The difficulty with this site is that it is greasy and charged at once. The target is a proteasome assembly chaperone family protein from Candidatus Bathyarchaeota archaeon, and the sequence below may be only one domain of it. The binder is a nanobody, and the surface it faces is mostly helical. I62, V63, I67, A91, L94 and I98 of the target offer hydrophobic surface, while D89, E70 and E90 bring negative charge and R66, K71 and K95 bring positive charge. A binder has to cover the first group without leaving the charges badly matched. The complexes were modelled, and whether each change helped or hurt was computed from predicted interfaces; nobody has measured any of it.

Target sequence: MSVKEVFIKKFDKTIYLTLFEIENAVFAFFHEGKVKLGTLALSIPKTIEPNISSVLIGDKFIVTARILAEKLALKFNKIAFASIALDDDEATLLKVSIELLNKI

Starting nanobody: QVQLVESGGGLVQAGGSLRLACIASGRTSRLLMTAWFRQAPGKEREFVAAIIWFLDYTYYGESVKGRFTISRDNAKNTVYLQMNRLKPEDTAVYFCAAETSLSYRYADPSAYSFWGQGTQVTVSS

Backbone model:
Amino acid sequence: MSVKEVFIKKFDKTIYLTLFEIENAVFAFFHEGKVKLGTLALSIPKTIEPNISSVLIGDKFIVTARILAEKLALKFNKIAFASIALDDDEATLLKVSIELLNKI
Amino acid sequence: QVQLVESGGGLVQAGGSLRLACIASGRTSRLLMTAWFRQAPGKEREFVAAIIWFLDYTYYGESVKGRFTISRDNAKNTVYLQMNRLKPEDTAVYFCAAETSLSYRYADPSAYSFWGQGTQVTVSS
């Protein structure tokens, strides 16, 4: 099991990605402040199929959460969970999240 | 507070090509989706293609898949529609649309808040 934490400073706040990798899965938490659970999506590490990802909890930024889980699943070739606990406009949120993914 | 302007329309013979451009201005930093729709006289507006900004995700209507390509130039706030192997049935006014949030309803005009005024494409036989 490994744990990584990366961050980006934007304006007056710091946005984190905390990543847990286990043998057969990865768990990514996008958060401000302490690690917390937000909108949660999962994905399998496959290319284009119906229902490769799904939202499990939450109703904000559901498309972004699924996209991030899909990218993580392909990056690690594992089942991936992405939790988004951020409060921003979706374009900013997506850009920052992709930058954080590039740091891991 | 986003303005969209289409260009590149015109008259072309069947089998030919055109490249449309959708140029965004104003508060463009929050744009996240851009799409092309088209409307022939007396018909409902039809989804043509969509692209998510910052990603390589594209979507196409069935009638244009394999012939049209949507792309984005990050530096110019511009989205392009490359239209190849044009047919008379492609004759329509082409509209650019944009939105600041992602939606699974990317083919539905109601998912888009900002619209251009359209550019005419006419394909002669």

Residues are numbered sequentially along each chain as shown, not by an antibody scheme. In the starting model, CDR1 placed R30 against D89 and L32 against E90 and A91. CDR2 placed F54 on K95, L55 on I67, K71 and I98, and Y57 on I67. In CDR3, L102 sat against V63 and E90, with a hydrogen bond from its backbone to E90, and Y104 touched I62, V63 and R66. Each design below was compared with the reference, meaning the best design up to that point.

The first design carried Y104->R, and it was less likely to bind than the starting nanobody, by the model. Y104 had rested on I62 and V63 and hydrogen-bonded to R66. R104 could not be placed with any confidence, so those contacts can't be counted on. A likely reason is charge: the substitution put a second arginine near the target's R66, beside two hydrophobic residues. The starting design stayed the reference.

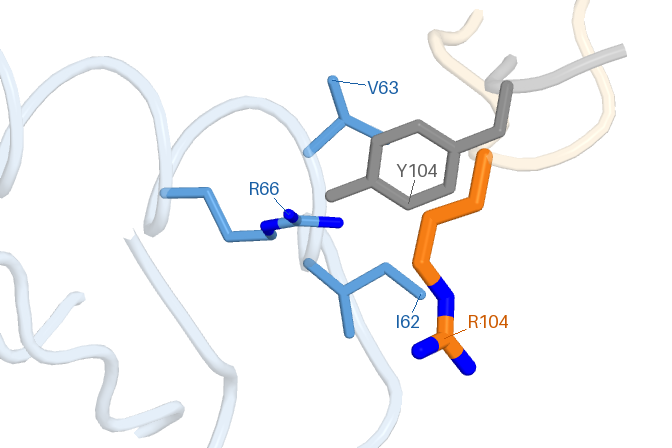
Close-up of Y104->R with target residues I62, V63 and R66; the old side chain is gray, the new one orange and the target's residues blue. These views use one predicted model apiece and draw its polar contacts as dashes; the text goes by what most predictions agree on, which may be fewer bonds.

Next came Y104->P at the same position, and predicted affinity rose. P104 kept the contacts with I62 and V63 but gave up R66 and the hydrogen bond to it. Over in CDR2, Y57 gained a hydrogen bond to E70. The bond to R66 was evidently not essential in the model, and a small, uncharged side chain seems to suit this greasy spot. P104 was carried forward into the new reference.

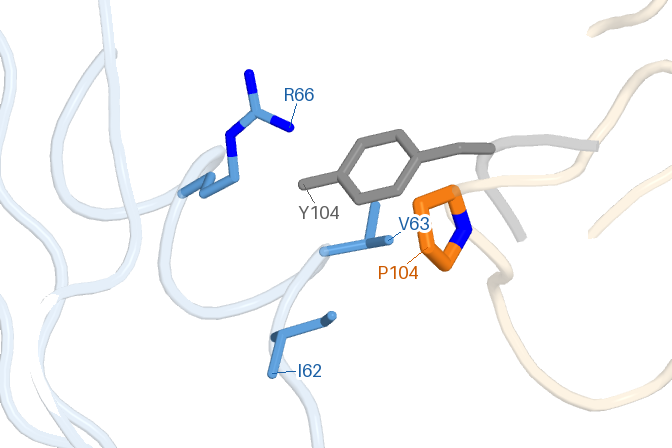
Close-up of Y104->P with target residues I62, V63 and R66.

With Y57->R, the design was predicted to bind better than the reference. Y57 had been lying against I67 and hydrogen-bonding to E70. R57 lost the I67 contact and formed a salt bridge with E70 instead. Opposite charges probably explain the gain, since arginine is positive and E70 negative. R57 joined P104 in the reference.

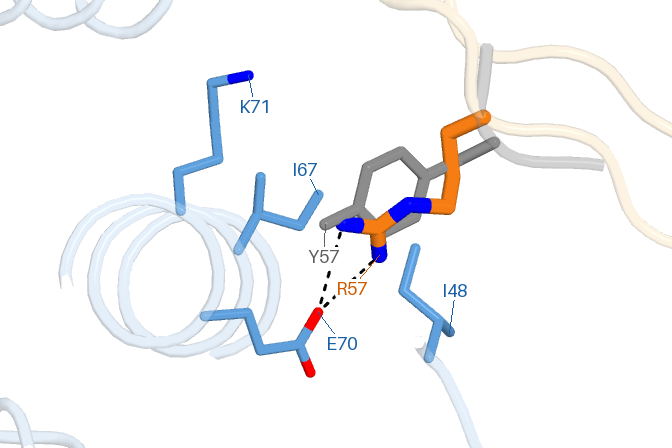
Close-up of Y57->R with target residues I48, I67, E70 and K71.

Two substitutions then went in together, L55->R in CDR2 and S103->Y in CDR3, and the pair was predicted to be very harmful. L55 had been covering I67, L94 and I98, while S103 only grazed V63. Neither R55 nor Y103 had a trustworthy position in the new model. Putting a charge where leucine had met three hydrophobic residues is a plausible cause, but the bulkier Y103 may share the blame, and this design can't separate them. The reference did not change.

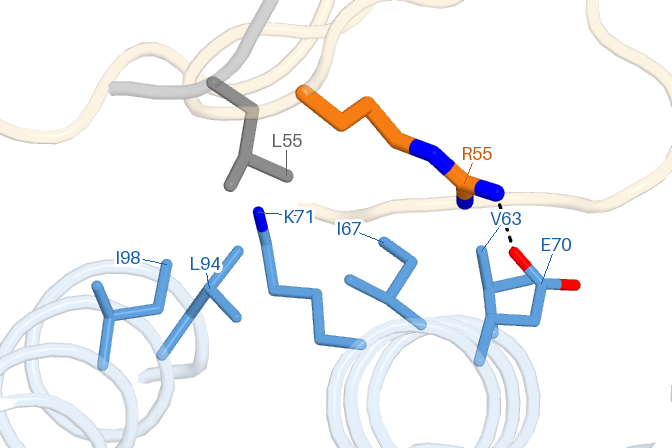
Close-up of L55->R with target residues V63, I67, E70, K71, L94 and I98.

R30->N in CDR1 was predicted to diminish binding. In the reference, R30 lay against D89 and made a salt bridge with it. N30 had only marginal contact with D89, A91 and T92. Asparagine is shorter and has no charge, so the loss of the ion pair is the simplest explanation. R30 stayed.

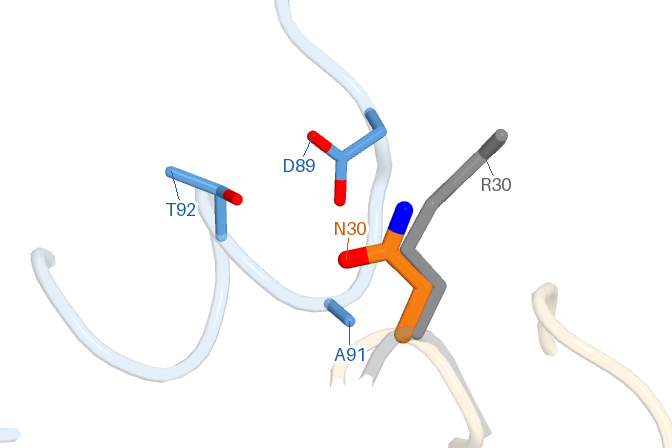
Close-up of R30->N with target residues D89, A91 and T92.

The next design combined L32->I in CDR1 with L55->V in CDR2, and by the model it was more likely to bind than the reference. I32 kept L32's contacts with E90 and A91 and added L94. V55 held on to L94 and I98 but let go of I67, which fits its smaller size. Nearby, F54 gained contact with A91. Both new residues are still hydrophobic but differently shaped, and the fit may have improved for that reason. Which of them mattered more was not clear from this design. Both were carried forward.

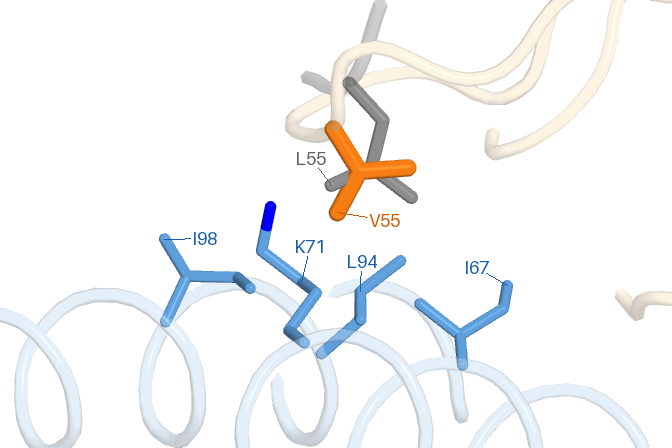
Close-up of L55->V with target residues I67, K71, L94 and I98.

R30->N came back, this time alongside T100->K in CDR3, and predicted affinity was about level with the reference. The salt bridge between R30 and D89 was gone again, though N30 now kept a fuller contact with D89 than it had before. K100, like T100, sat at the fringe of E90. The contacts don't settle why losing R30 cost less here; the reference had changed since the earlier test, and a second substitution was present. Neither change was kept.

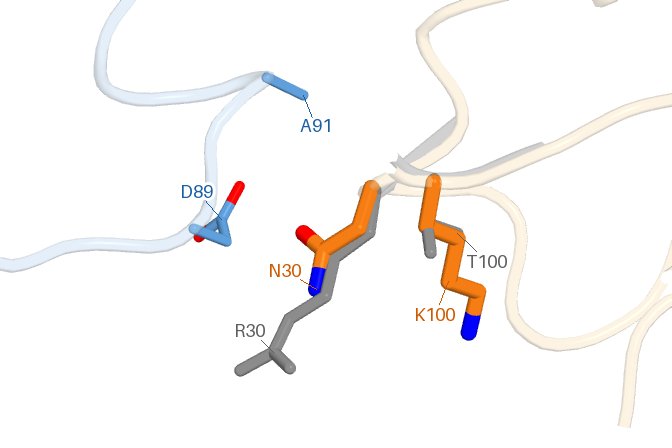
Close-up of R30->N and T100->K with target residues D89 and A91.

F54->L and L102->F were tried together, and the design was predicted to bind much worse. F54 had covered A91 and K95. L102 had touched V63 and E90 while its backbone hydrogen-bonded to E90. Neither replacement could be positioned reliably. The swap put a smaller side chain in CDR2 and a larger one in CDR3, so either could have upset the fit, and the result can't be pinned on one of them. F54 and L102 both stayed.

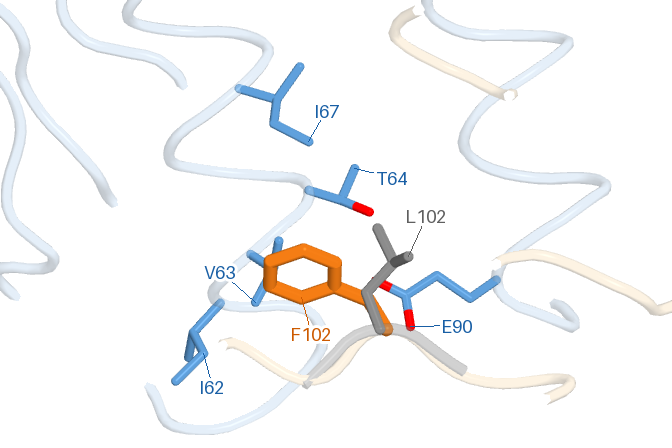
Close-up of L102->F, the variant laid onto the earlier design's pose, with target residues I62, V63, T64, I67 and E90.

On its own, T100->K made next to no difference to predicted binding. Both T100 and K100 had only a glancing contact with E90. Lysine could in principle attract that glutamate, but no salt bridge appeared in the model. The result also gives no sign that K100 had been making up for the missing R30 in the earlier pair. T100 was retained.

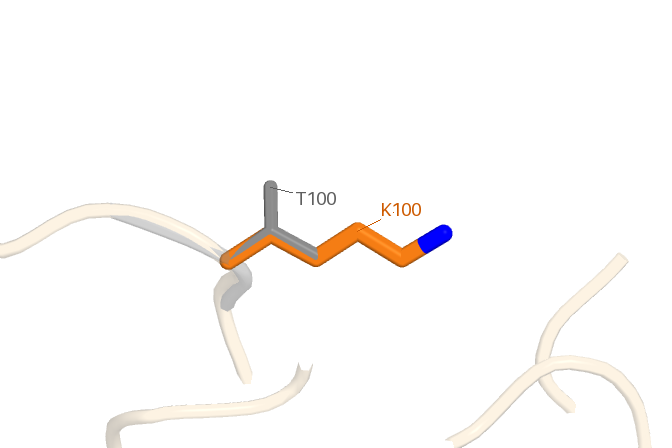
Close-up of T100->K; no target residue is close enough to be drawn.

A107->S, further along CDR3, was predicted to be harmless, leaving the design level with the reference. Neither A107 nor S107 had a lasting contact with the target. A small change away from the interface would be expected to do little, and the reference kept A107.

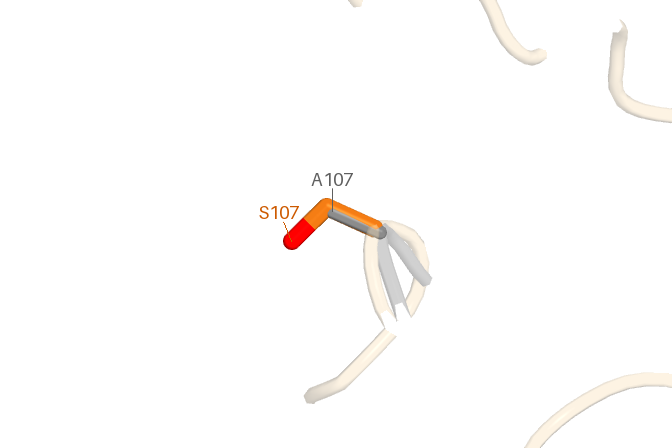
Close-up of A107->S; no target residue is close enough to be drawn.

S29->Q in CDR1 left predicted affinity about where it was. S29 had skimmed A91 and K95, and Q29 skimmed only A91. The longer polar side chain found no firm partner, which probably explains the flat result. S29 remained.

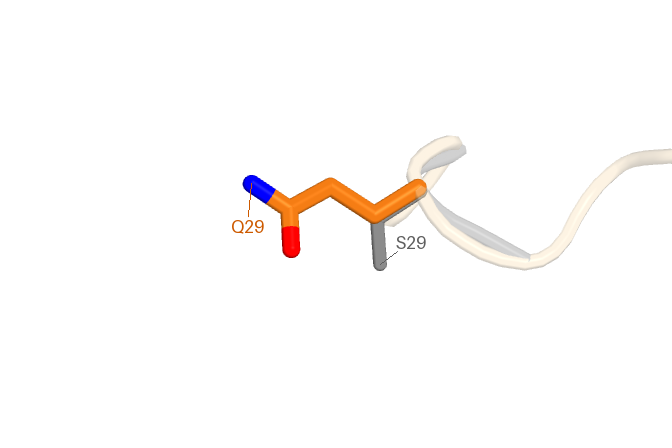
Close-up of S29->Q; no target residue is close enough to be drawn.

For L31->I, also in CDR1, the model again saw no real change in the likelihood of binding. Both side chains merely brushed A91. Swapping one hydrophobic residue for another of the same size, at the margin of the interface, gave the model little to respond to. L31 was kept.

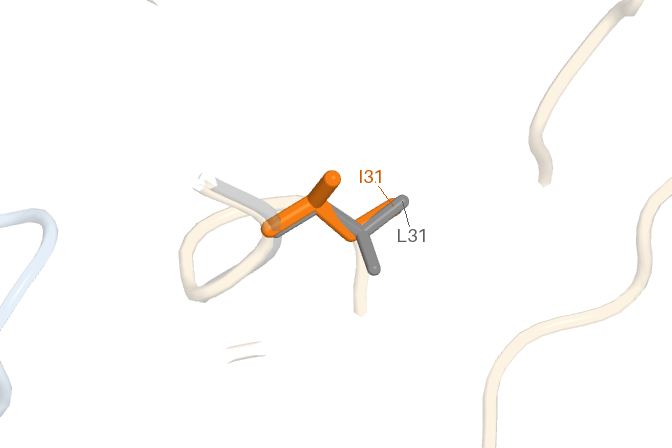
Close-up of L31->I; no target residue is close enough to be drawn.

One position along, I32->Y was predicted to bind far worse. I32 had been in contact with E90, A91 and L94, and Y32 had no dependable placement at all. Tyrosine is larger, aromatic and carries a polar hydroxyl, so it may simply not fit where isoleucine did. I32 stayed in the reference.

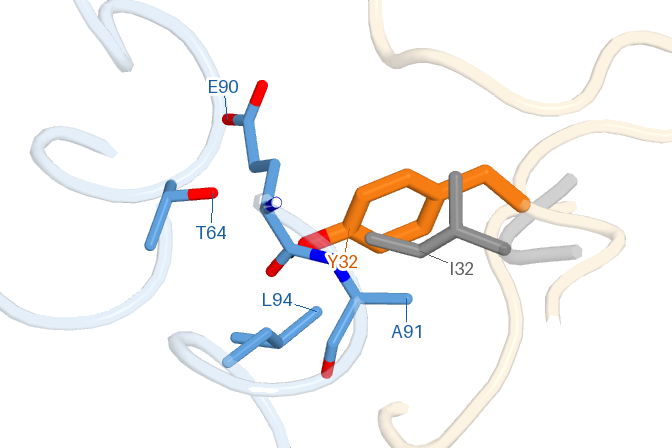
Close-up of I32->Y with target residues T64, E90, A91 and L94.

I32->L restored the starting residue at this position, and predicted affinity fell. L32 still touched E90 and A91 but lost L94. Leucine and isoleucine are equally greasy and equal in size, so the difference probably lies in shape. This also sheds light on the earlier pair: I32 appears to have contributed to that gain, although V55 was never tested apart from it. I32 was retained.

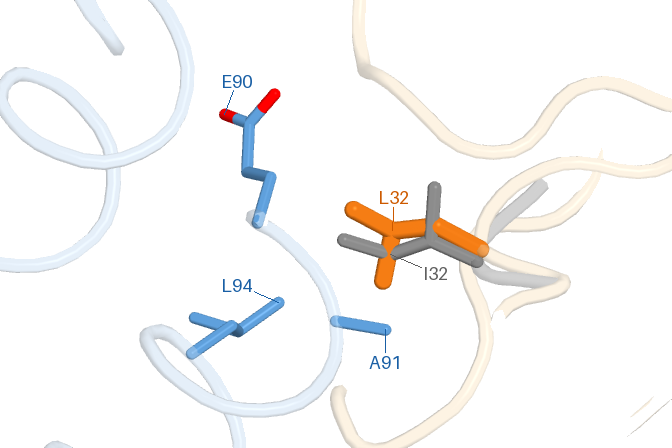
Close-up of I32->L with target residues E90, A91 and L94.

L31->I returned together with S103->V in CDR3, and this design was less likely to bind, by the model. I31 still just brushed A91, and V103 touched V63 as lightly as S103 had. Because L31->I alone had been neutral, suspicion falls on S103->V. The contacts don't explain the drop, since a hydrophobic valine near V63 might have been expected to help. Both original residues stayed.

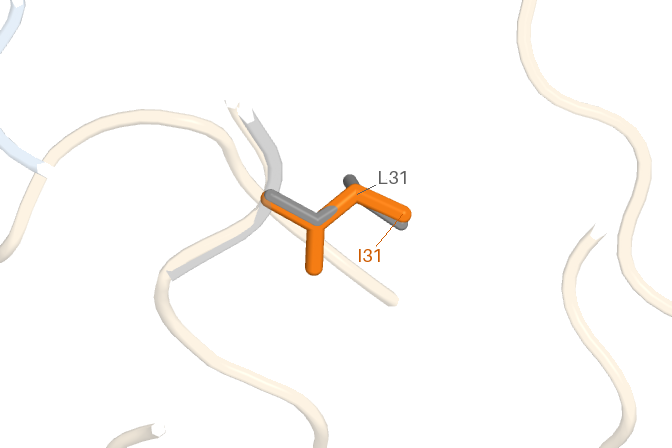
Close-up of L31->I; no target residue is close enough to be drawn.

T100->V and L102->I, both in CDR3, were predicted to be harmless as a pair, on a par with the reference. V100 stayed at the edge of E90. I102 kept the contacts with V63 and E90, along with the backbone hydrogen bond to E90, and V55 picked up a contact with I67. Isoleucine is as large and as hydrophobic as leucine, which fits the unchanged result. The reference was left as it was.

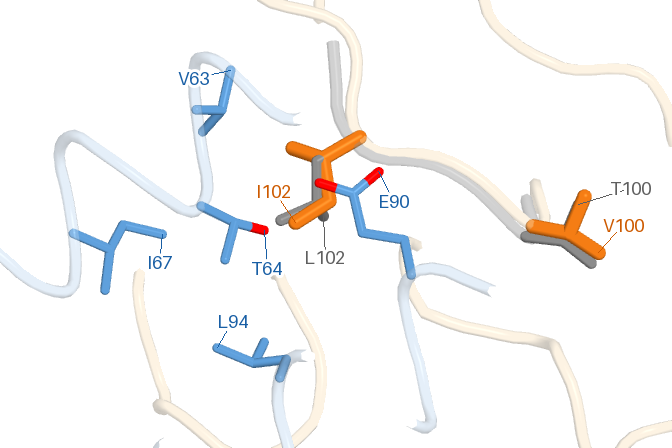
Close-up of L102->I and T100->V with target residues V63, T64, I67, E90 and L94.

The best design overall was therefore the one carrying L32->I, L55->V, Y57->R and Y104->P. It was predicted to bind far better than the starting nanobody, and its modelled interface was confident.

Final nanobody: QVQLVESGGGLVQAGGSLRLACIASGRTSRLIMTAWFRQAPGKEREFVAAIIWFVDRTYYGESVKGRFTISRDNAKNTVYLQMNRLKPEDTAVYFCAAETSLSPRYADPSAYSFWGQGTQVTVSS

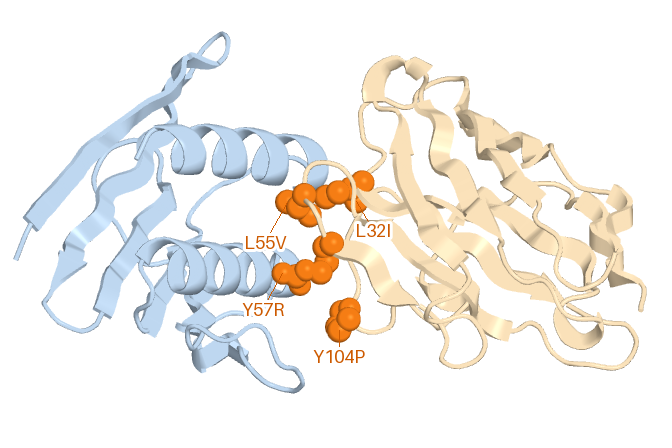
The whole final complex, with the target in pale blue, the binder in pale orange, and the side chains that differ from the start as orange spheres.

So what does this target want from a binder? The predictions favor a hydrophobic core with charges placed only where they meet an opposite partner. At 32, isoleucine was preferred over leucine, and tyrosine did badly. At 55, valine rests on L94 and I98; a modest hydrophobic residue looks suitable, though valine's own share of the gain is unproven and the warning against arginine comes from a paired test. At 104, proline was favored over tyrosine, and arginine near R66 is best avoided.

For charge, the clearest case is R57, which pairs with E70. R30 pairs with D89 and seems worth keeping, but with some doubt, since its loss hurt in one design and not in a later one that also carried T100->K.

At 102, leucine meets V63 and E90, and isoleucine looked equally acceptable. F54 covers A91 and K95. Changing F54 to leucine and L102 to phenylalanine together was very costly in the model, so both are sensible to leave alone, even if the culprit is unknown. S103 is also best left as serine: valine probably hurt, and tyrosine appeared only in a failed pair. Positions 29, 31, 100 and 107 tolerated the changes tried, so the predictions give little reason to look for affinity there.